The target, a dodecin domain-containing protein from Rhodopila globiformis: MAVASVTKITAASADGFDAAVREGLERANKTLRNITGLHVMEQKASVNNGKISEYRVTMEVTFILES

The starting nanobody: QVQLQESGGGLVMTGGSLRLSCAVSGRTSSVLTMAWFRQAPGKEREFVSGMNTILDRTYSADSVKDRFTISRDKTKNTVYLQMNSLKPEDTAVYYCAATSRLRIDGLPPEDEYKYWGQGTQVTVSS

The two are predicted to dock like this:
């Protein structure tokens, strides 16, 4: 097996935590190759005028650094 | 924190069907992977079927893949295991398990599931 690397990213969506995870994965796929897994570390929400305005997830993305 | 509650177990004749339910509550959005495991008396717990909630990919053990189907109702935060053509060897306590980890290909191994239900008994009689 080649070297695996883990990077931490934060992604956000107005549509929910699941949507934020999907957005984060989609964005990571544009710059990282060979993503093998995700691990959700934190979930936070921003509140404006008593309503949730943004859902944020912080997650670790695992990927393989092989040529 | 996540809580899991299984239901739908019971006694059924060989060839019959059951549908197990796993109700998920608490921080349900942190759950990326759900799986069913089972343990028969005197045996080690074994993987049955599972799915990831992001890619909607499902996986089943070879012994059940043609008979058992896993599905999810997103609106009810409930995962189901439809068990058809049941055999006496399917007799076991069935557990629902969940994790905030996801594998792009395959499922996390059993020791990565952080949350477990209490189990529901399935008994298949001749």
């Amino acid at each position: 097996m080649a070297v695996a690397s883990v990077t931490k990213i934060t992604a956000a969506s107005a549509d929910g935590f699941d949507a934020a995870v999907r957005e984060g994965l989609e964005r990571a796929n544009k710059t990282l190759r060979n993503i093998t897994g995700l691990h959700v570390m934190e979930q936070k929400a921003s509140v404006n005028n008593g309503k949730i305005s943004e859902y944020r997830v912080t997650m670790e993305v695992t990927f393989i650094l092989e040529s | 924190q996540v809580q899991l509650q299984e239901s739908g177990g019971g006694l059924v004749m060989t060839g019959g069907s059951l549908r197990l339910s796993c109700a998920v509550s608490g921080r349900t959005s942190s759950v990326l992977t759900m799986a069913w495991f089972r343990q028969a008396p005197g045996k080690e717990r074994e993987f049955v079927s599972g799915m990831n909630t992001i890619l909607d990919r499902t996986y089943s053990a070879d012994s059940v893949k043609d008979r058992f189907t896993i599905s999810r109702d997103k609106t009810k935060n409930t995962v189901y295991l439809q068990m058809n053509s049941l055999k006496p060897e399917d007799t076991a306590v069935y557990y629902c398990a969940a994790t905030s980890r996801l594998r792009i290909d395959g499922l996390p191994p059993e020791d990565e599931y952080k949350y477990w239900g209490q189990g529901t008994q399935v008994t298949v009689s001749s």

The site combined a helical face of the target (F17, D18, V21, R22, L25) with loop residue I35 and a stretch of strand (T36 to V40, plus Q43). The nanobody's CDR3 lay along that strand, with the backbones of S100, L102 and I104 hydrogen-bonded to those of target V40, L38 and T36. CDR1 reached target F17, V40 and Q43, while CDR2 met target V21 and R22.

Nothing here was measured: every structure and outcome came from a prediction model. Both chains are numbered sequentially, without an antibody scheme. All mutations were in the nanobody, and each round was compared with the parent, the best design up to then.

Round 1 tried V31T in CDR1, where the valine had no lasting contact with the target. Predicted affinity rose, and the variant became the parent. The threonine made no lasting contact either, but neighboring S30 gained a hydrogen bond to target Q43, so the benefit may have been indirect.

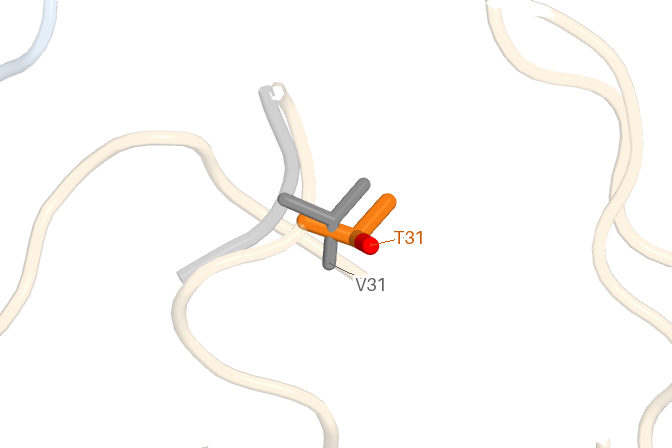
V31T, with the old side chain in gray and the new in orange; target residues, blue in these close-ups, are too distant to appear here. The close-ups each come from a single predicted structure, whose polar contacts are dashed; a bond that most other predictions lack is treated as absent in the text.

Round 2 combined R27F+S100A. R27 in CDR1 only grazed target Q43, and S100 was bonded backbone to backbone with target V40. The pair was predicted to bind more tightly and was kept. Both contacts persisted, and the nanobody's L102 now packed against target L38. That nonpolar contact may have helped, though neither mutation could be credited alone.

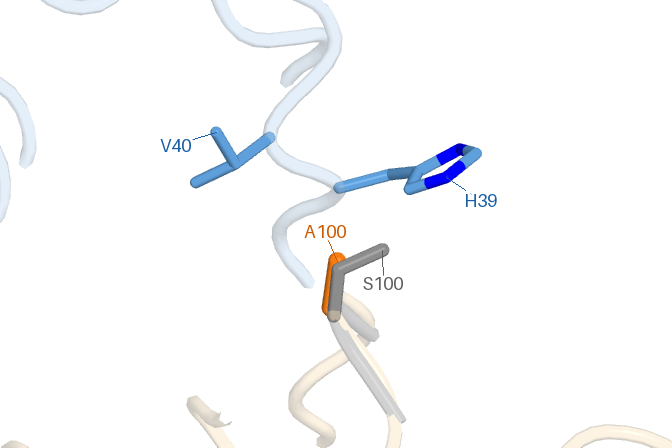
S100A beside target H39 and V40.

Round 3 made L102I, at a CDR3 leucine that both packed against target L38 and bonded to its backbone. The result was a predicted loss, and the parent stayed. Isoleucine kept both interactions, so the contacts did not explain the difference.

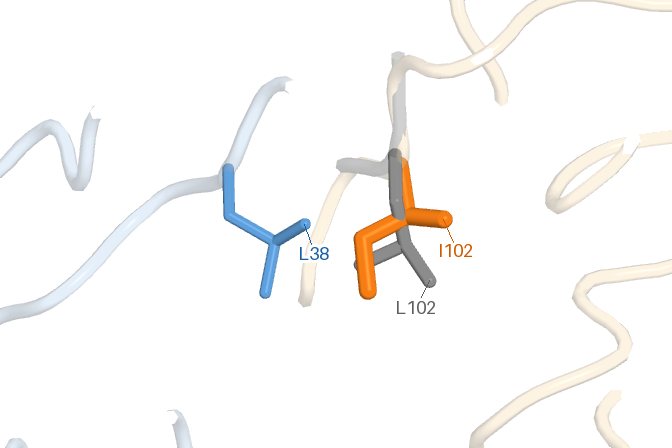
L102I beside target L38.

In round 4, R101I replaced a CDR3 arginine that rested against target H39. Predicted affinity fell sharply, and the model could not place the nanobody reliably. A short, branched side chain may have been unable to lie along the histidine as a long, flexible one could.

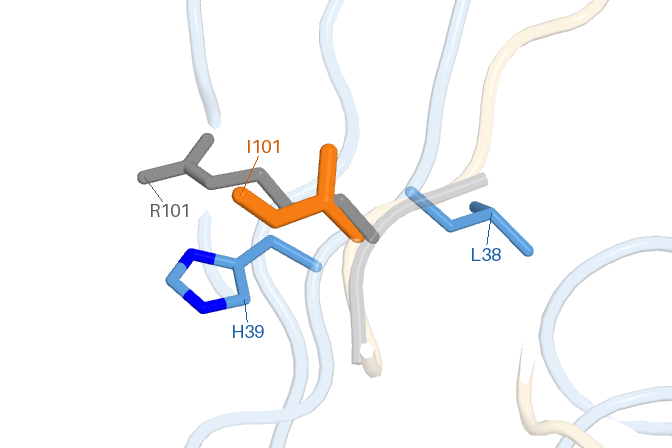
R101I overlaid on the parent's pose, with target L38 and H39.

Round 5 tested L32F+L102W. L32 in CDR1 touched target V21 and V40, while L102 held target L38. This variant was predicted to bind far worse, with no dependable pose. Aromatic rings may have crowded spaces that fitted leucine, but either mutation could have been responsible.

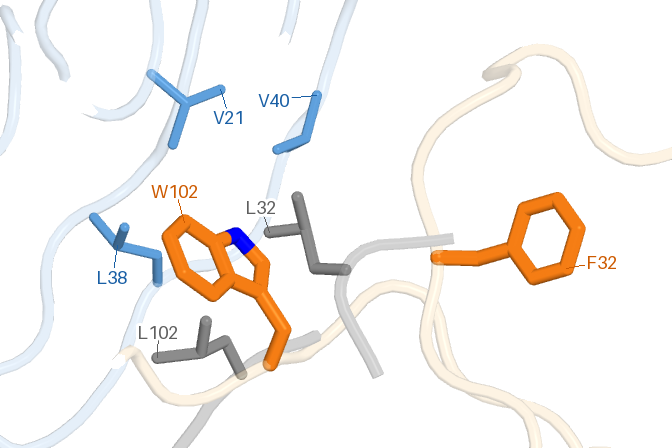
L32F+L102W with target V21, L38 and V40.

Round 6 introduced S29Y in CDR1, where the serine touched target F17 and hydrogen-bonded to target Q43. Predicted affinity was about the same, so the parent was retained. Tyrosine left F17 but packed against Q43 and bonded to it through the backbone, apparently an even trade.

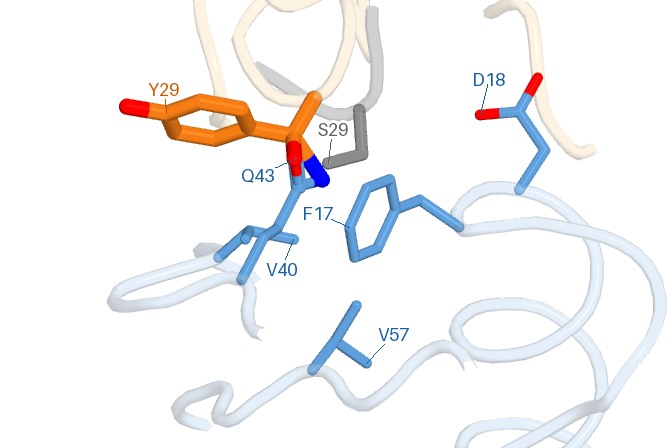
S29Y among target F17, D18, V40, Q43 and V57.

Round 7 brought S29T+T53R+I54T. S29 contacted target F17 and Q43; in CDR2, T53 had a backbone hydrogen bond with target R22, and I54 lay against target D18 and V21. A large predicted loss followed, and no trustworthy pose emerged. Placing an arginine near target R22 or shrinking the nonpolar side chain at 54 could each have hurt, but the mutations were not separated.

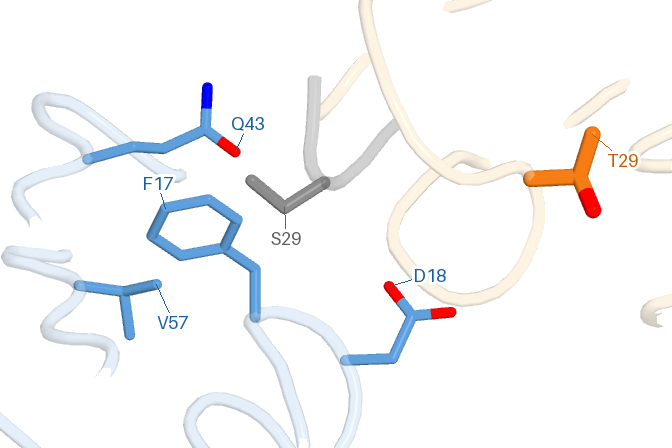
S29T overlaid on the parent's pose, with target F17, D18, Q43 and V57.

Round 8 tried I54L alone, at the isoleucine touching target D18 and V21. The variant was predicted to bind more weakly and was dropped. Leucine packed against target V21 and R22 and made a backbone hydrogen bond with R22, but the nanobody's L32 lost target V21 and V40. The differently branched side chain seemed to disturb the packing nearby.

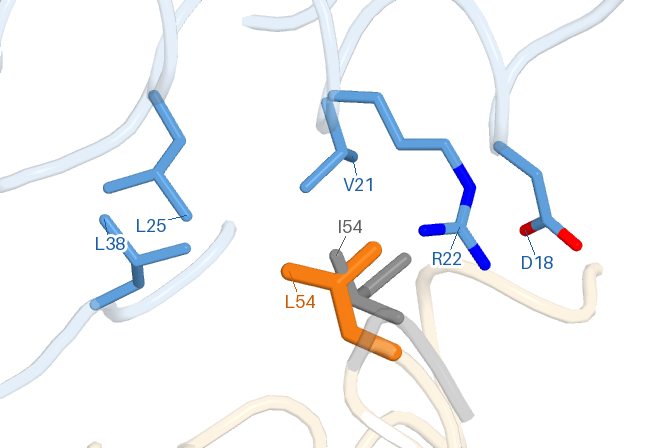
I54L with target D18, V21, R22, L25 and L38.

Round 9 made I104H. This CDR3 isoleucine nestled against target L25, I35 and T36 and shared a backbone bond with T36. Predicted affinity was much lower, and the binding pose became uncertain. A polar ring was probably a poor match for this largely nonpolar patch.

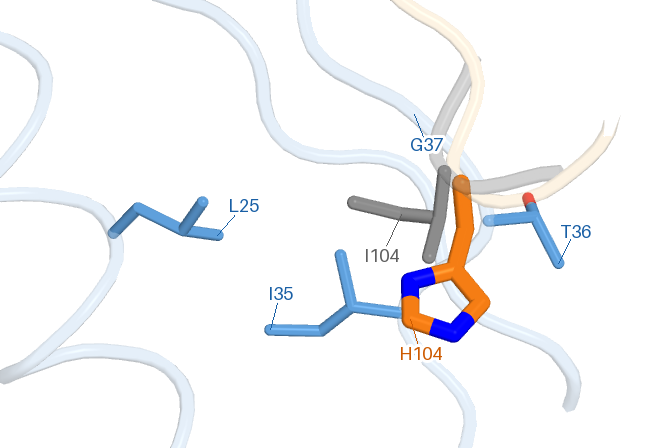
I104H with target L25, I35, T36 and G37.

In round 10, L102K changed the leucine paired with target L38. Predicted affinity dropped steeply, again without a reliable pose. Lysine would have brought a charge into nonpolar surroundings, which is usually costly.

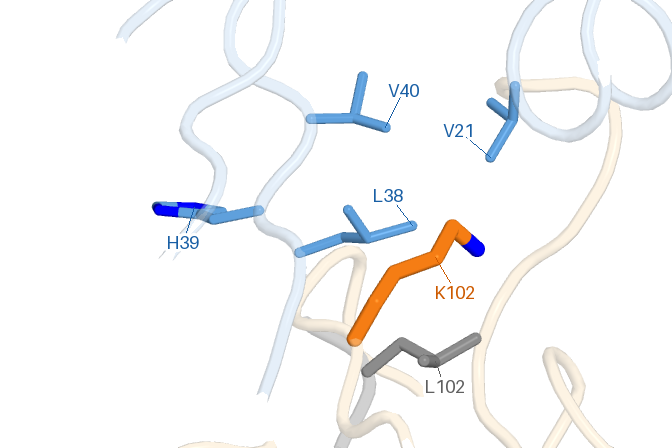
L102K overlaid on the parent's pose, with target V21, L38, H39 and V40.

Round 11 tested I104Y, at the isoleucine covering target L25, I35 and T36. It was predicted to bind much more weakly. Tyrosine kept L25 and T36, including the backbone bond, and added a hydrogen bond to target N29, while the nanobody's S29 picked up target V40. It lost target I35, however, suggesting that a compact nonpolar fit mattered more than an extra polar contact.

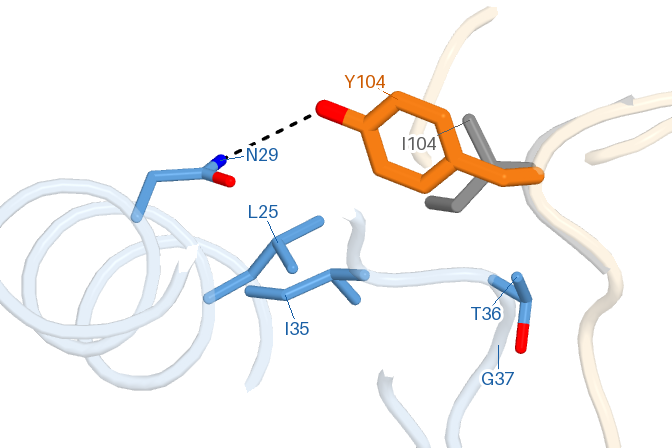
I104Y with target L25, N29, I35, T36 and G37.

Round 12 introduced T53V, where the threonine's backbone bonded with target R22. This gave a predicted gain and a new parent. The bond survived, but the pose shifted: nanobody F27, T28 and S30 now touched target V40, F17 and D18, respectively. Meanwhile, nanobody S29 let go of target F17 and Q43, and L32 left target V21. Valine is shaped like threonine without the hydroxyl, and the gain may have come from this resettling of CDR1.

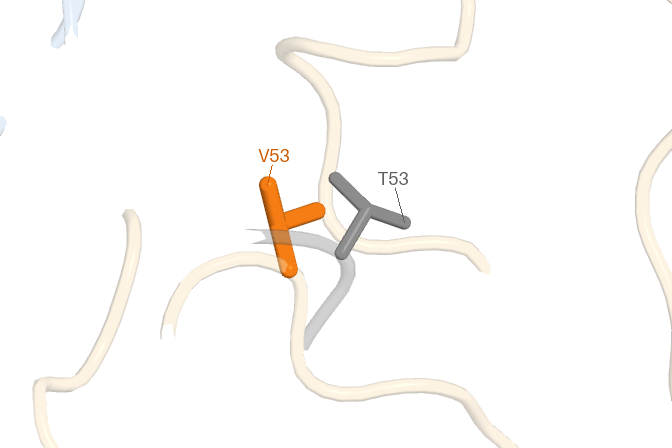
T53V, with no target residue near enough to be shown.

Round 13 combined N52S+A100S+L102I. N52 in CDR2 had no persistent target contact, A100 packed against target V40 and bonded to its backbone, and L102 bonded to target L38 while touching V40. The trio was predicted to bind better and was carried forward.

S52 still made no persistent contact. The restored S100 added hydrogen bonds to target H39 and the V40 backbone, and I102 packed against target L38. Nanobody T31 gained target Q43, and I54 traded target L25 for D18 and V21, while F27 and T28 lost their recent contacts. The serine's bonds plausibly helped, but no mutation was isolated. L102I alone had been a predicted loss, so either its context mattered or its companions outweighed it.

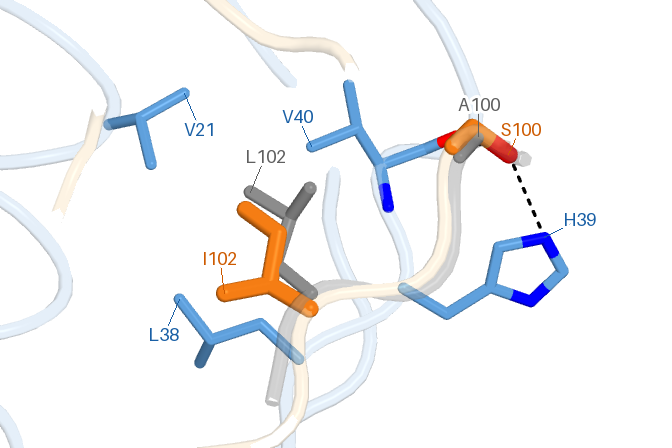
A100S+L102I with target V21, L38, H39 and V40.

Round 14 made I102T, at the isoleucine packed against and backbone-bonded to target L38. The predicted loss was large. Threonine kept both contacts, and nanobody F27 and T28 regained target V40 and F17. However, I104 lost target L25, I54 lost target D18, and S100 lost its added bond to the target V40 backbone. A smaller, more polar residue seemed to support the surrounding interface less well.

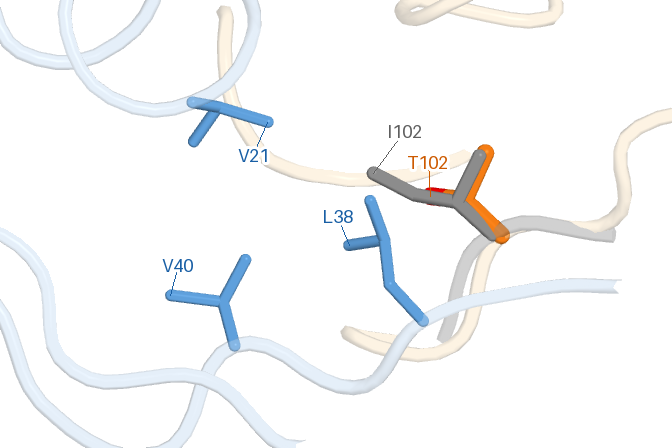
I102T with target V21, L38 and V40.

Round 15 tried S30Y+I54V+R101S. S30 touched target D18, I54 contacted target D18, V21 and R22, and R101 both lay against and hydrogen-bonded to target H39. Predicted affinity was far lower, and the model found no convincing pose. Shortening residue 101 was one possible cause, in line with R101I, though the other mutations could have contributed.

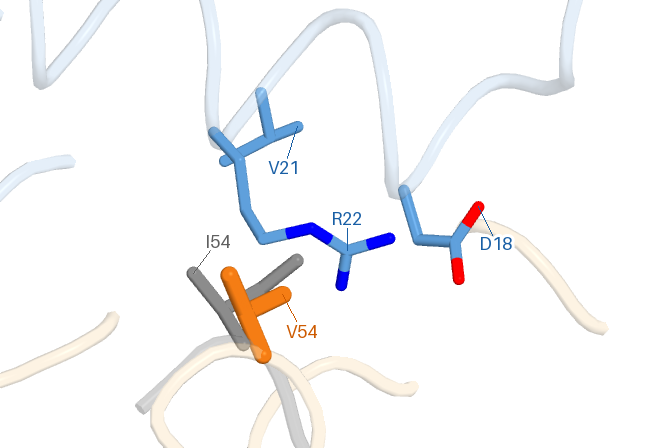
I54V with target D18, V21 and R22.

Round 16 paired I102V+I104R, changing the isoleucines that sat on target L38 and on target L25, I35 and T36. The variant was predicted to bind far worse. Valine kept the L38 contacts. Arginine held on to T36 and hydrogen-bonded to target N34 and the I35 backbone, but no longer packed against L25 or I35. Nanobody S30 and T31 also lost contacts with the target helix. Polar bonds again seemed a poor substitute for nonpolar packing at 104, although valine's share was unknown.

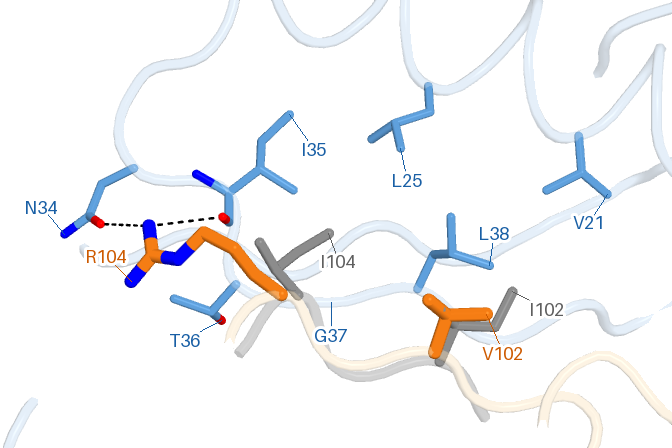
I102V+I104R with target V21, L25, N34, I35, T36, G37 and L38.

Round 17 tested F27E+I104P. F27 leaned on target Q43, while I104 covered its nonpolar patch and bonded to the target T36 backbone. Predicted affinity fell a long way, leaving no credible pose. Proline lacks a backbone NH and may have disrupted the strand pairing, though the glutamate could also have mattered.

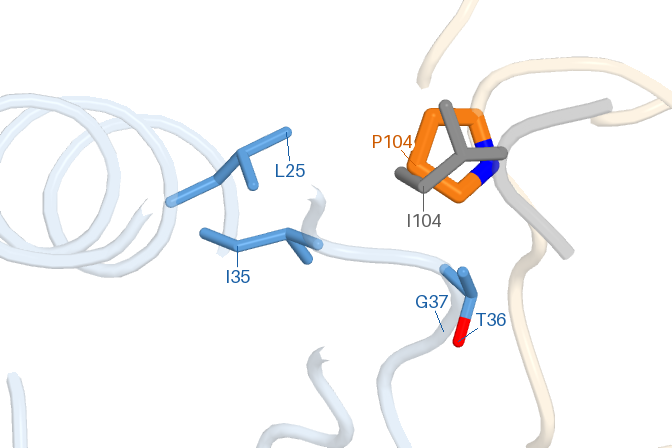
I104P with target L25, I35, T36 and G37.

Round 18 made R101K, at the arginine that packed against and hydrogen-bonded to target H39. Predicted affinity was essentially unchanged, and the parent stayed. Lysine kept the packing without the hydrogen bond, suggesting that length, and perhaps positive charge, mattered more than that bond.

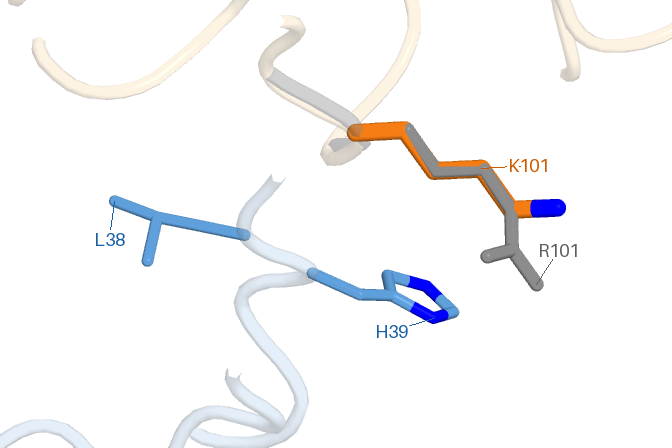
R101K with target L38 and H39.

The best design came from round 13. It differed from the start by R27F+V31T+N52S+T53V+L102I, had a confidently modelled interface, and was predicted to bind far more tightly. Its sequence: QVQLQESGGGLVMTGGSLRLSCAVSGFTSSTLTMAWFRQAPGKEREFVSGMSVILDRTYSADSVKDRFTISRDKTKNTVYLQMNSLKPEDTAVYYCAATSRIRIDGLPPEDEYKYWGQGTQVTVSS

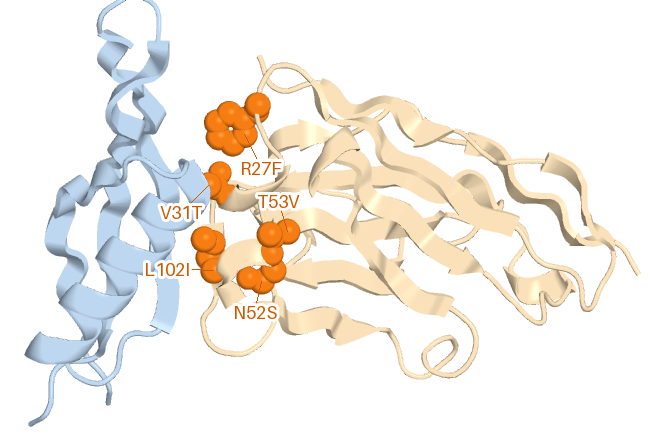
The whole final complex, with the target in pale blue, the nanobody in pale orange and side chains that differ from the start as orange spheres.

Against this target, the predictions favored a CDR3 paired backbone to backbone with target T36, L38 and V40. Along it, they preferred isoleucine at 104 to cover target L25 and I35, leucine or isoleucine at 102 against target L38, and arginine or lysine at 101 beside target H39. Position 100 was small throughout, with serine able to add hydrogen bonds.

On the helical side, the favored design had valine at 53, isoleucine at 54 against target D18 and V21, and threonine at 31, which ended up touching target F17, D18, V21 and Q43. Its F27 rested on target Q43, and its framework K74 formed a salt bridge with target D18. The predictions argued against polar, charged or aromatic residues at 102 and 104, proline in the paired strand, and short side chains at 101. Extra hydrogen bonds did not make up for lost nonpolar packing.